The starting design is a 117-residue nanobody set against a DUF1934 domain-containing protein from Paenibacillus, where it sits on a surface made mostly of β-strands.

Target sequence: MSVWSPVKLQIHSVADGEKVNQQVVGEALRKGNALYIRYVEEEQLPGSEPIRNTVKITDHSVKLIRHGGVESEQTFEQGKRLPGFYRSPYSSFALSTDTKELSLSLSNLSGKISFSYDLYVFEEQSGQLSISIEIQEDQ

Starting nanobody: QVQLVESGGGLVQPGGSLRLSCAASRSLSRAFYVGWYRQAPGKERESVASHRRSQSPEYADSVKGRFTISRDNAKNTVYLQMNSLKPEDTAVYYCTTFDPIMEMDSWGQGTQVTVSS

Structure prediction before any mutation:
Amino acid sequence: MSVWSPVKLQIHSVADGEKVNQQVVGEALRKGNALYIRYVEEEQLPGSEPIRNTVKITDHSVKLIRHGGVESEQTFEQGKRLPGFYRSPYSSFALSTDTKELSLSLSNLSGKISFSYDLYVFEEQSGQLSISIEIQEDQ
Amino acid sequence: QVQLVESGGGLVQPGGSLRLSCAASRSLSRAFYVGWYRQAPGKERESVASHRRSQSPEYADSVKGRFTISRDNAKNTVYLQMNSLKPEDTAVYYCTTFDPIMEMDSWGQGTQVTVSS
């Protein structure tokens, strides 16, 4: 059976010139034609369950899946605007992401993914974002 | 995480006015959405007023013409001016925002408004 392997993640997010950097430990698994990354987010809603993030990476797409304190799903494929959602105990938003660039440079369980996109909330453009995730197998 | 603190609630007679304030711990300039919700005893939470960053404010039909949402970005504060209050406006009022970078909403603890003779 496939086994999740420990990884170190450096997550860099940029929106409208504002930067957020995160360094977390997580786990990675290759299954089929996908690389799966999972980790627990550092921030959480007060009194809520931790937020568990799963990133599914295929040859042409990235999917971000969040469970726990919030529920969310967003899919990124270059040149496409794809639907998603965000749901918390307090709010529910229809999302969509119009992916401008998607770059994948992966070898086994390590490497870098980057994508930039326009975020829409209820069909209103909310911002332009770039995310990069550097994945390092933890020996 | 943005911390939100509501204030300005209280007991008021029918026909009276109150101004609610919601102080944010960080800048609200990038917030996609600011809003006020209320929850009366035994009822579900309902939206009262909202303001999406690039649109005019929206209001529940039951409060149109009586309530006004506004914000003061220099003070990181959202307001709800409530005029011509009715007993059915009695509820706990909550302020909320949504941060598109963190993709997380924030809510305060609420402030009680009671409209009674």

Numbering runs sequentially along each chain, without an antibody scheme. All structures and outcomes here come from computation, and none has been measured.

The binder's CDR3 supplies much of the interface. Its F98 rests against target Y86 and F93, I101 lies on target A15 and E18, and D105 hydrogen-bonds to target Y86, S88 and S91. In CDR1, R30 forms a salt bridge with target E18, while F32 meets target V121, E124 and S126. CDR2 adds hydrogen bonds to target E124 and S126, and framework residues R45 and W107 touch target Y90. Each mutant is built from and compared with the best design so far, called the reference.

## Mutant 1: E103V

E103V is expected to strengthen binding. The CDR3 glutamate hydrogen-bonds to target Q74 through its side chain and to target R66 through its backbone. Valine keeps the backbone bond and trades the other for contact with the ring of target Y86. Nearby, binder I101 reaches target L129, although binder R52 leaves target F122. A small nonpolar group may suit this spot because a carboxylate is costly to strip of water. E103V enters the reference.

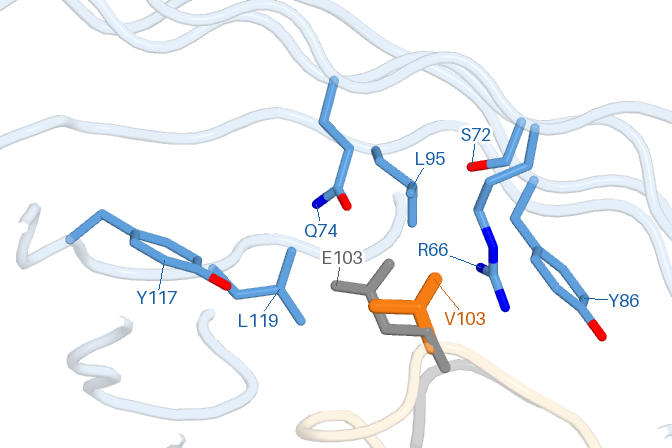
E103V near target R66, Q74 and Y86, with the old side chain gray, the new one orange and target residues blue. The close-ups each come from a single predicted structure, whose polar contacts are dashed; only those that persist from model to model count as bonds in the text.

## Mutant 2: R30L+F32Y

Two substitutions are made in CDR1, R30L+F32Y, and the predicted outcome is a large improvement. Leucine gives up the salt bridge to target E18, lies against target A15, D16 and S126, and makes a backbone hydrogen bond to S126. Tyrosine keeps target V121 and E124 while exchanging S126 for the aromatic F93 and F122.

Closer packing plausibly outweighs both the salt bridge and the loss of the CDR3 contacts just gained with target L129 and Y86. The shares of the two substitutions cannot be separated, and both are carried forward.

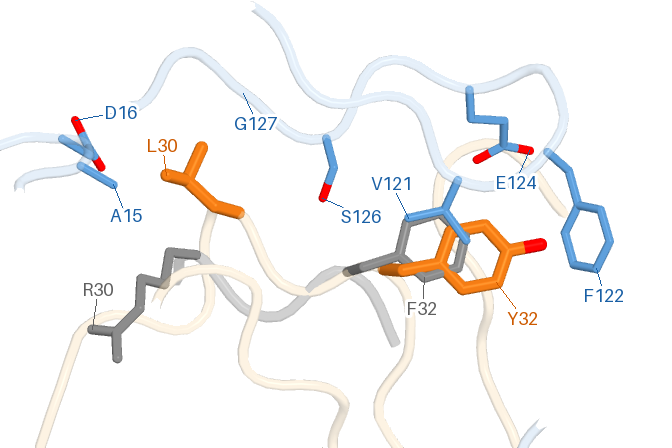
R30L+F32Y among target A15, D16, V121, F122, E124 and S126.

## Mutant 3: Y32F+M102G

Y32F+M102G likely makes a far poorer binder than the reference. The restored phenylalanine in CDR1 touches only target S126, abandoning the patch around F93 and V121. In CDR3, methionine lies against target Q22 and makes a backbone hydrogen bond to target R66, whereas glycine merely grazes target E41 and R66.

The whole binder shifts, and new contacts, including a salt bridge from its R53 to target D16, do not compensate. The missing hydroxyl, a more flexible CDR3 or both could be responsible. The reference stands.

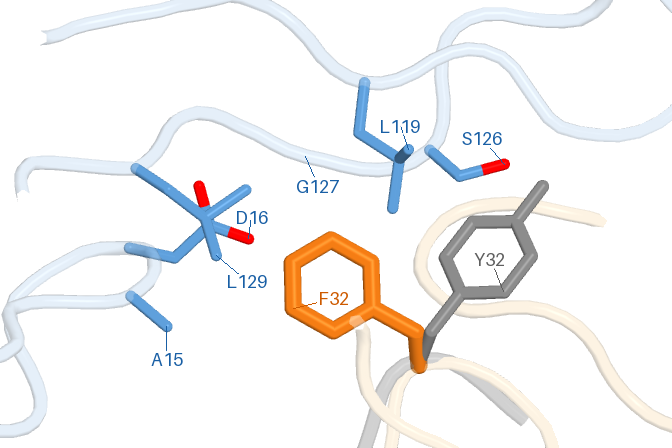
Y32F near target A15, D16, L119 and S126, with the old binder laid onto the new pose.

## Mutant 4: F98L

With F98L, predicted binding is greatly diminished. The CDR3 phenylalanine rests against two target rings, Y86 and F93. With leucine, the binder cannot be placed reliably, so there are no new contacts to interpret. Leucine is also hydrophobic, which suggests that the size or flat face of the ring matters here. F98 stays.

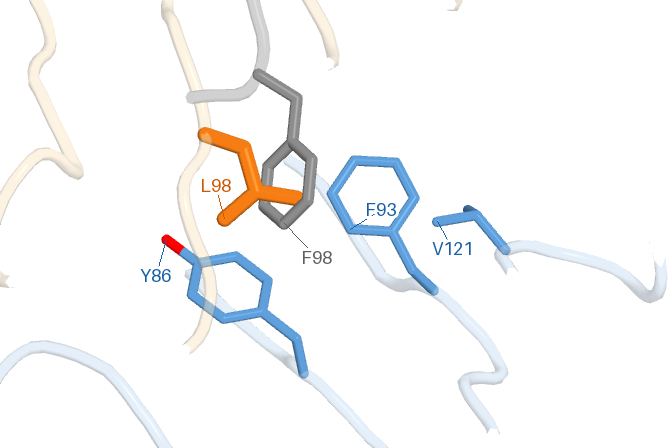
F98L beside target Y86, F93 and V121.

## Mutant 5: Y33H

Should Y33H be adopted, the target is predicted to be held about equally tightly. The CDR1 tyrosine contacts target F93, which the smaller histidine only brushes. That contact apparently contributes little in this design, perhaps because binder Y32 and F98 already cover the same ring. The reference keeps Y33.

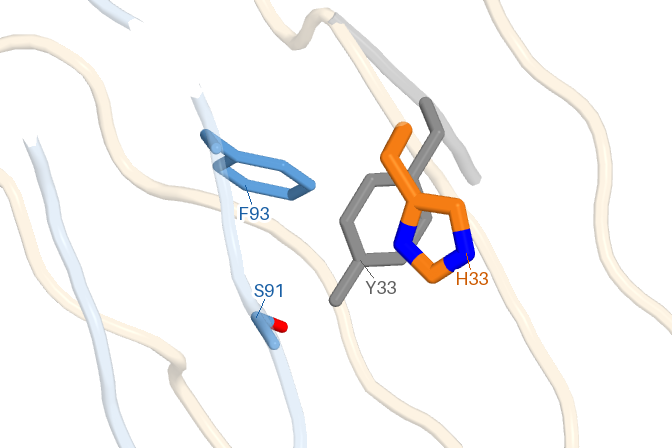
Y33H beside target S91 and F93.

## Mutant 6: D105Y

The prediction is that D105Y weakens binding severely. The CDR3 aspartate accepts hydrogen bonds from the hydroxyls of target Y86, S88 and S91. Tyrosine retains the bond to S91 and a backbone bond to Y86, and it adds packing against S91 and F93, but the side-chain bonds to Y86 and S88 disappear. Binder M104 also moves from target L45 to Y86.

A cluster of hydroxyls is well matched by a carboxylate, and extra surface contact seems a poor replacement for that pairing. The substitution is dropped.

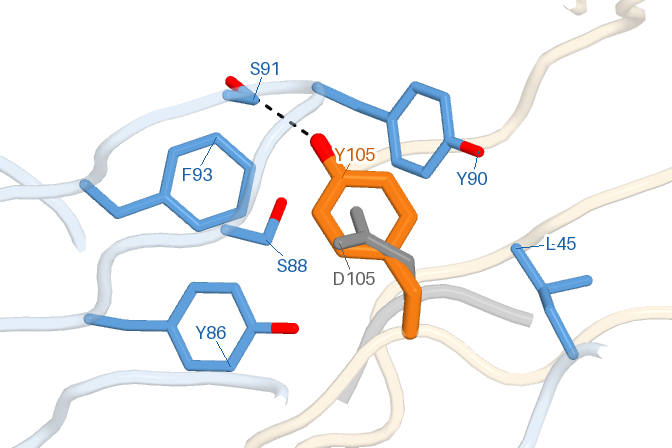
D105Y among target Y86, S88, S91 and F93.

## Mutant 7: R26M

CDR1 receives the substitution R26M, and the computed outcome is a steep decline. Arginine lies against target E18, while the methionine mutant has no dependable placement on the target. Positive charge near that glutamate may help, or arginine may support the shape of the loop, but one modest contact does not explain so large an effect. R26 is retained.

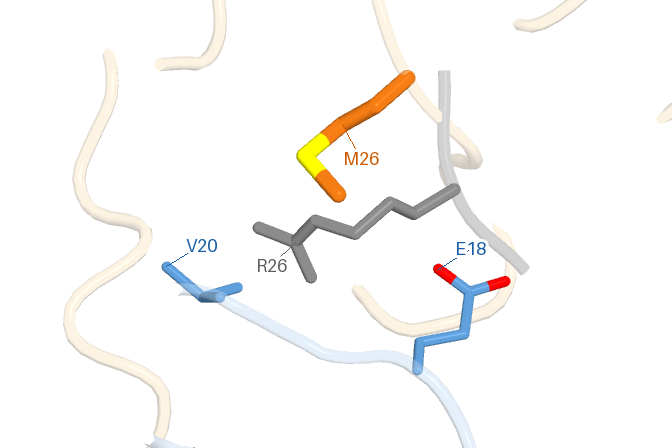
R26M near target E18 and V20.

## Mutant 8: P100L+M104G+D105E

P100L+M104G+D105E, all in CDR3, likely gives a better binder than the reference. Proline only skims target L119, S126 and L129, whereas leucine settles against L119 and S126. Glycine surrenders the methionine's contact with target L45, but the longer glutamate picks up L45 while preserving the hydrogen bonds to target Y86, S88 and S91.

Elsewhere, binder L30 gains target E18 as binder R26 loses it, and binder Y32 leaves target F122. Better filling with the carboxylate network intact is a reasonable reading, though no single substitution can be credited. All three join the reference.

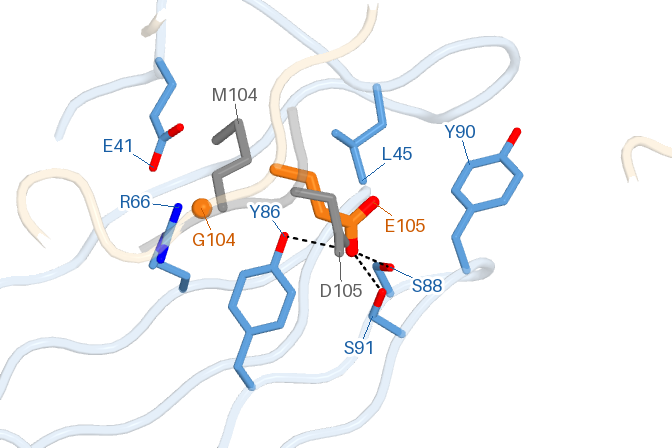
M104G and D105E near target L45, R66, Y86, S88 and S91.

## Mutant 9: I101Y+V103D+E105Y

For I101Y+V103D+E105Y, modelled binding is sharply diminished, and no trustworthy complex emerges. In the reference CDR3, I101 lies on target A15, E18, V20 and L129, V103 touches target Q74, and E105 engages the hydroxyl cluster.

The mutant enlarges the first, returns an acid to the second and removes the carboxylate from the third. The last two changes echo earlier unfavorable choices, but the cause cannot be assigned. None is kept.

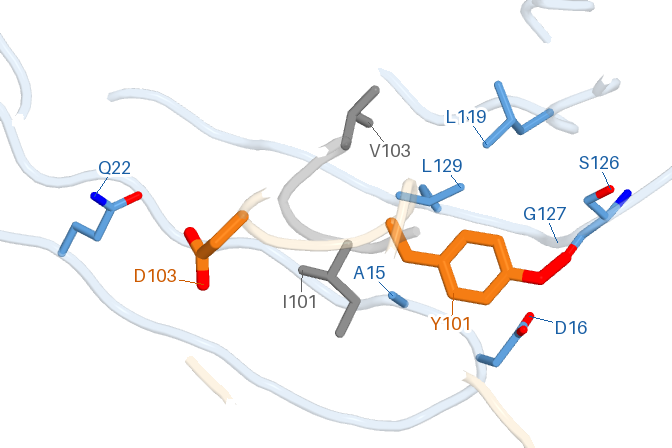
I101Y and V103D with target A15, D16, Q22, L119 and L129.

## Mutant 10: I101L

If I101L is adopted, the predicted hold on the target stays about the same. Leucine keeps target A15, E18 and V20, releases L129 and spreads over S13, V14 and K19. Binder V103 meanwhile loses target Q74. The strand surface seems to accept either isomer, and touching more residues brings no evident gain. The reference is unchanged.

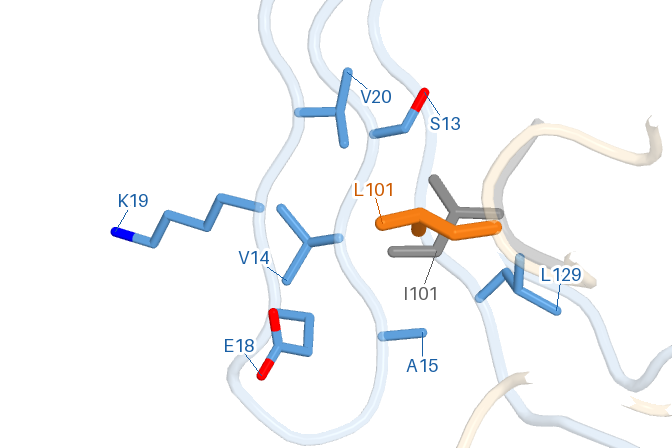
I101L against target S13, V14, A15, E18, K19, V20 and L129.

## Mutant 11: I101G

I101G is expected to weaken binding. Without a side chain, this CDR3 position has only faint contact with target A15 and L129. Binder S27 also loses target E18, and binder M102 loses target Q22. Together with the leucine result, this suggests that aliphatic bulk here both covers the strands and steadies neighboring contacts. Glycine is not adopted.

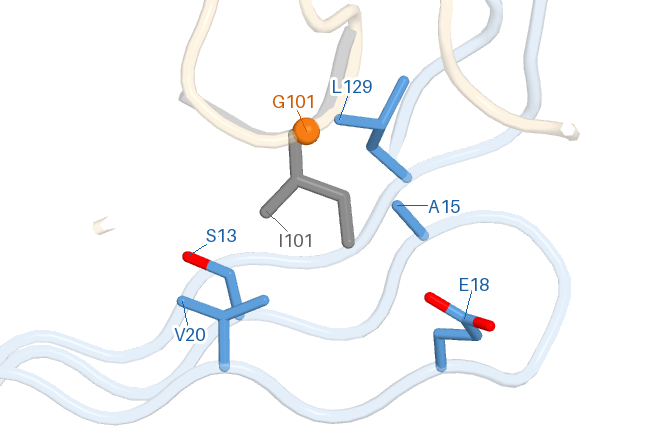
I101G near target A15, E18, V20 and L129.

## Mutant 12: R26K

The substitution R26K is made in CDR1, and the predicted result is a decline. In the current reference, arginine lies against target V20. Lysine finds no lasting partner, and the adjacent binder S27 loses target E18.

Lysine preserves the charge and methionine offers a long nonpolar chain, yet neither replaces arginine. Its reach or its flat guanidinium group may therefore be what counts. R26 stays.

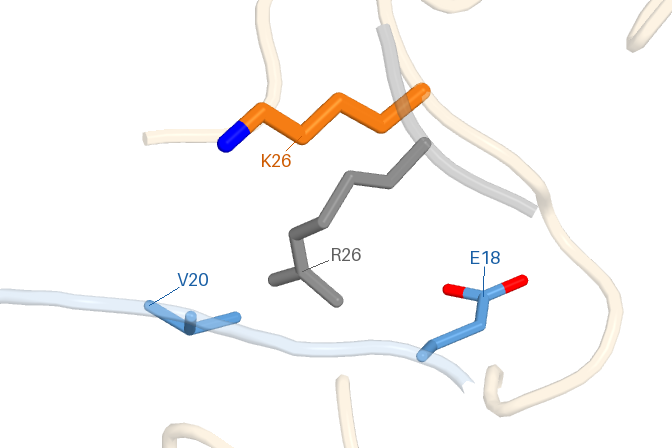
R26K near target E18 and V20.

## Mutant 13: S27A+Y33P+I101L

S27A+Y33P+I101L likely yields a poorer binder than the reference. In CDR1, alanine retains little of the serine's contact with target E18. Proline touches target F93, which Y33 no longer holds steadily, but binder Y32 loses that ring. In CDR3, leucine again spreads toward target S13 and V14. Binder R26 also leaves target V20, and binder L100 leaves target L119.

Since I101L alone is neutral, suspicion falls on the CDR1 substitutions, with proline possibly distorting the backbone. The mutant is set aside.

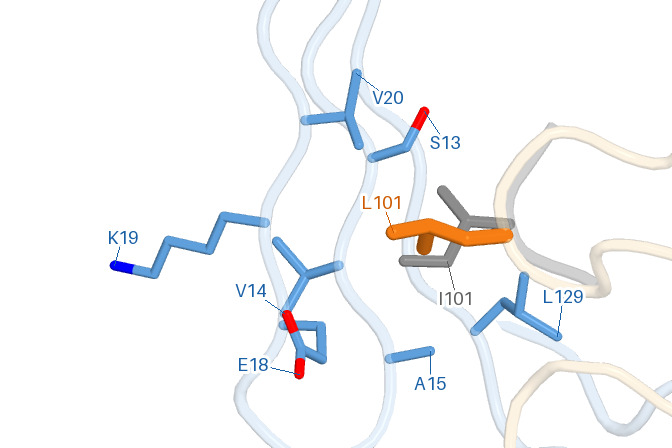
The I101L substitution of this mutant, with target S13, V14, A15, E18 and V20.

## Mutant 14: I101W+E105W

With I101W+E105W, computed binding is greatly diminished, and the binder's position becomes uncertain. One tryptophan replaces the compact CDR3 side chain lying on target A15 and V20. The other removes the carboxylate serving target Y86, S88 and S91. Either could crowd the interface, although only position 105 has separate evidence against an aromatic residue. Both are discarded.

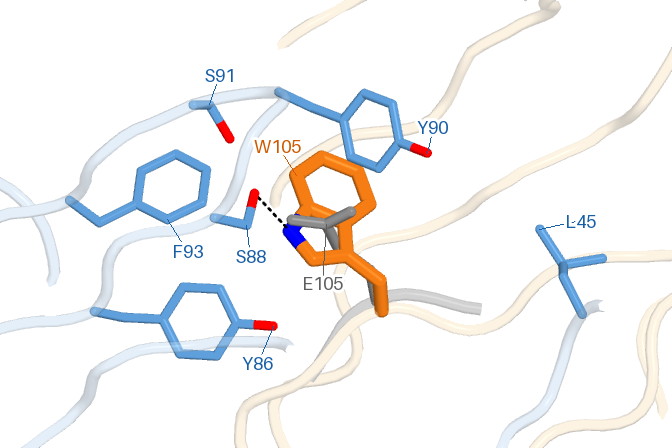
E105W among target L45, Y86, S88, Y90, S91 and F93.

## Mutant 15: R52I

Should R52I be adopted, the target is expected to be held much as before. The CDR2 arginine makes only glancing contact with target F122, and isoleucine has no persistent partner. There appears to be little here to lose, and the reference keeps R52.

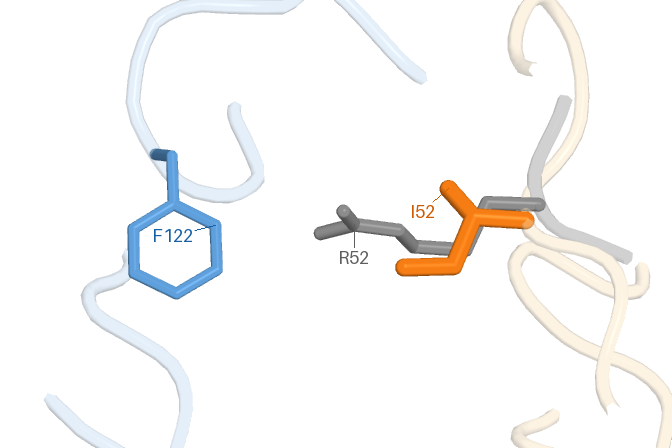
R52I near target F122.

## Mutant 16: R53T+Q55R

The prediction is that R53T+Q55R leaves binding essentially unchanged. Threonine loses the arginine's hydrogen bond to the backbone of target S126. The new R55 forms a salt bridge with target E124, which glutamine scarcely reaches, and binder R52 pairs with E124 too. These CDR2 gains and losses may cancel, or each may be worth little if exposed to water. Neither substitution is carried forward.

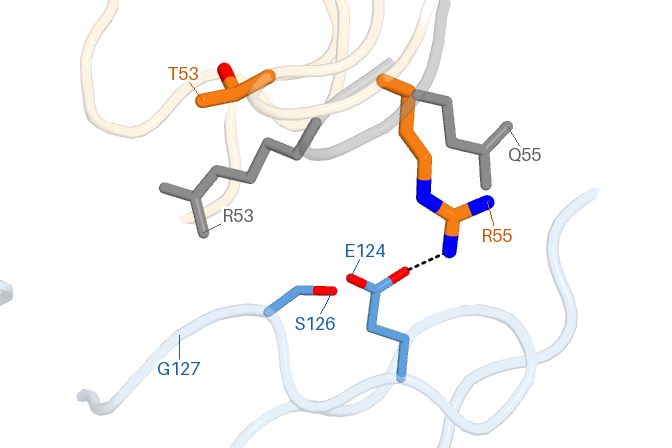
R53T+Q55R near target E124, S126 and G127.

## Mutant 17: Y33Q+I101L

The binder is changed by Y33Q+I101L, and the predicted outcome is an improvement. In CDR1, glutamine contacts target F93, where tyrosine has no steady hold. In CDR3, leucine covers target S13, V14, A15, E18, K19 and V20. Binder Y37 gains target Y90 and binder R52 gains target F122, while binder V103 loses target Q74 and binder E105 loses its bond to target S91.

Because I101L alone is neutral, the gain probably comes from Y33Q or from the pairing. Proline also touches F93 in a poorer mutant, so glutamine may help by reaching the ring without displacing binder Y32. Both substitutions are kept.

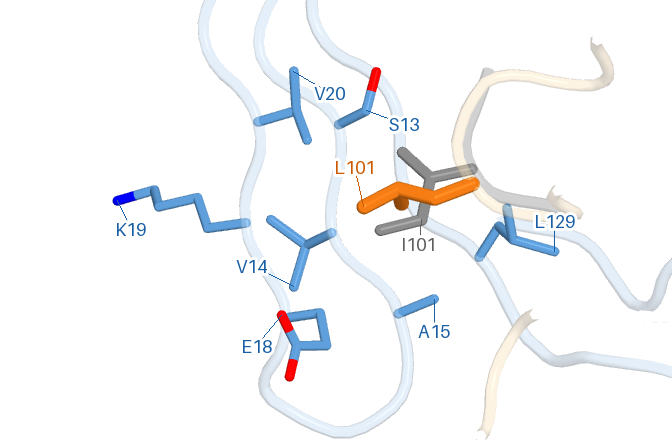
The I101L substitution of this mutant, with target S13, V14, A15, E18, K19 and V20.

## The final design

Mutant 17 is the best overall and carries R30L+F32Y+Y33Q+P100L+I101L+E103V+M104G+D105E. It is predicted to bind far better than the starting design, with a confidently modelled interface.

Final nanobody: QVQLVESGGGLVQPGGSLRLSCAASRSLSLAYQVGWYRQAPGKERESVASHRRSQSPEYADSVKGRFTISRDNAKNTVYLQMNSLKPEDTAVYYCTTFDLLMVGESWGQGTQVTVSS

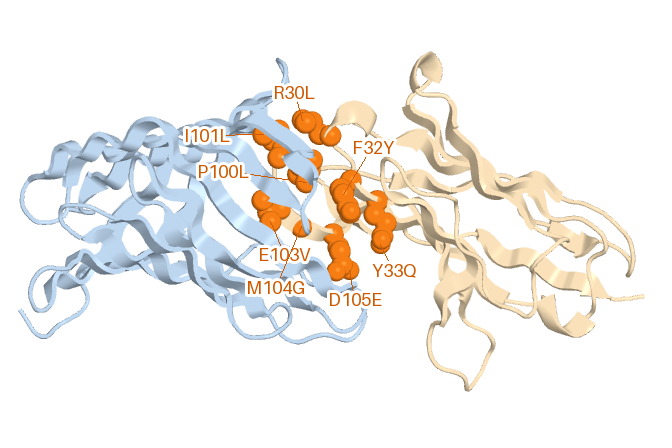
The final complex, with the target pale blue, the binder pale orange and side chains that differ from the start as orange spheres.

## What the target asks of a binder

Around target Y86 and F93, the predictions favor an aromatic ring at binder position 98 and a carboxylate at 105 to meet the hydroxyls of target Y86 and S88. On the strands bearing target A15, E18 and V20, they favor isoleucine or leucine at binder position 101 and arginine at 26. Valine is preferred to glutamate at binder position 103.

Binder L30, Y32, Q33 and L100 extend the packing toward target A15, F93, V121 and L119, though each was favored only in combination. The CDR2 positions tested appear tolerant, and added salt bridges there bring no net predicted gain.

The changes to avoid in the binder are leucine at 98, an aromatic residue at 105, glycine at 101, and lysine or methionine at 26. Large rings at 101, proline at 33 and glycine at 102 are also suspect, but appear only alongside other substitutions.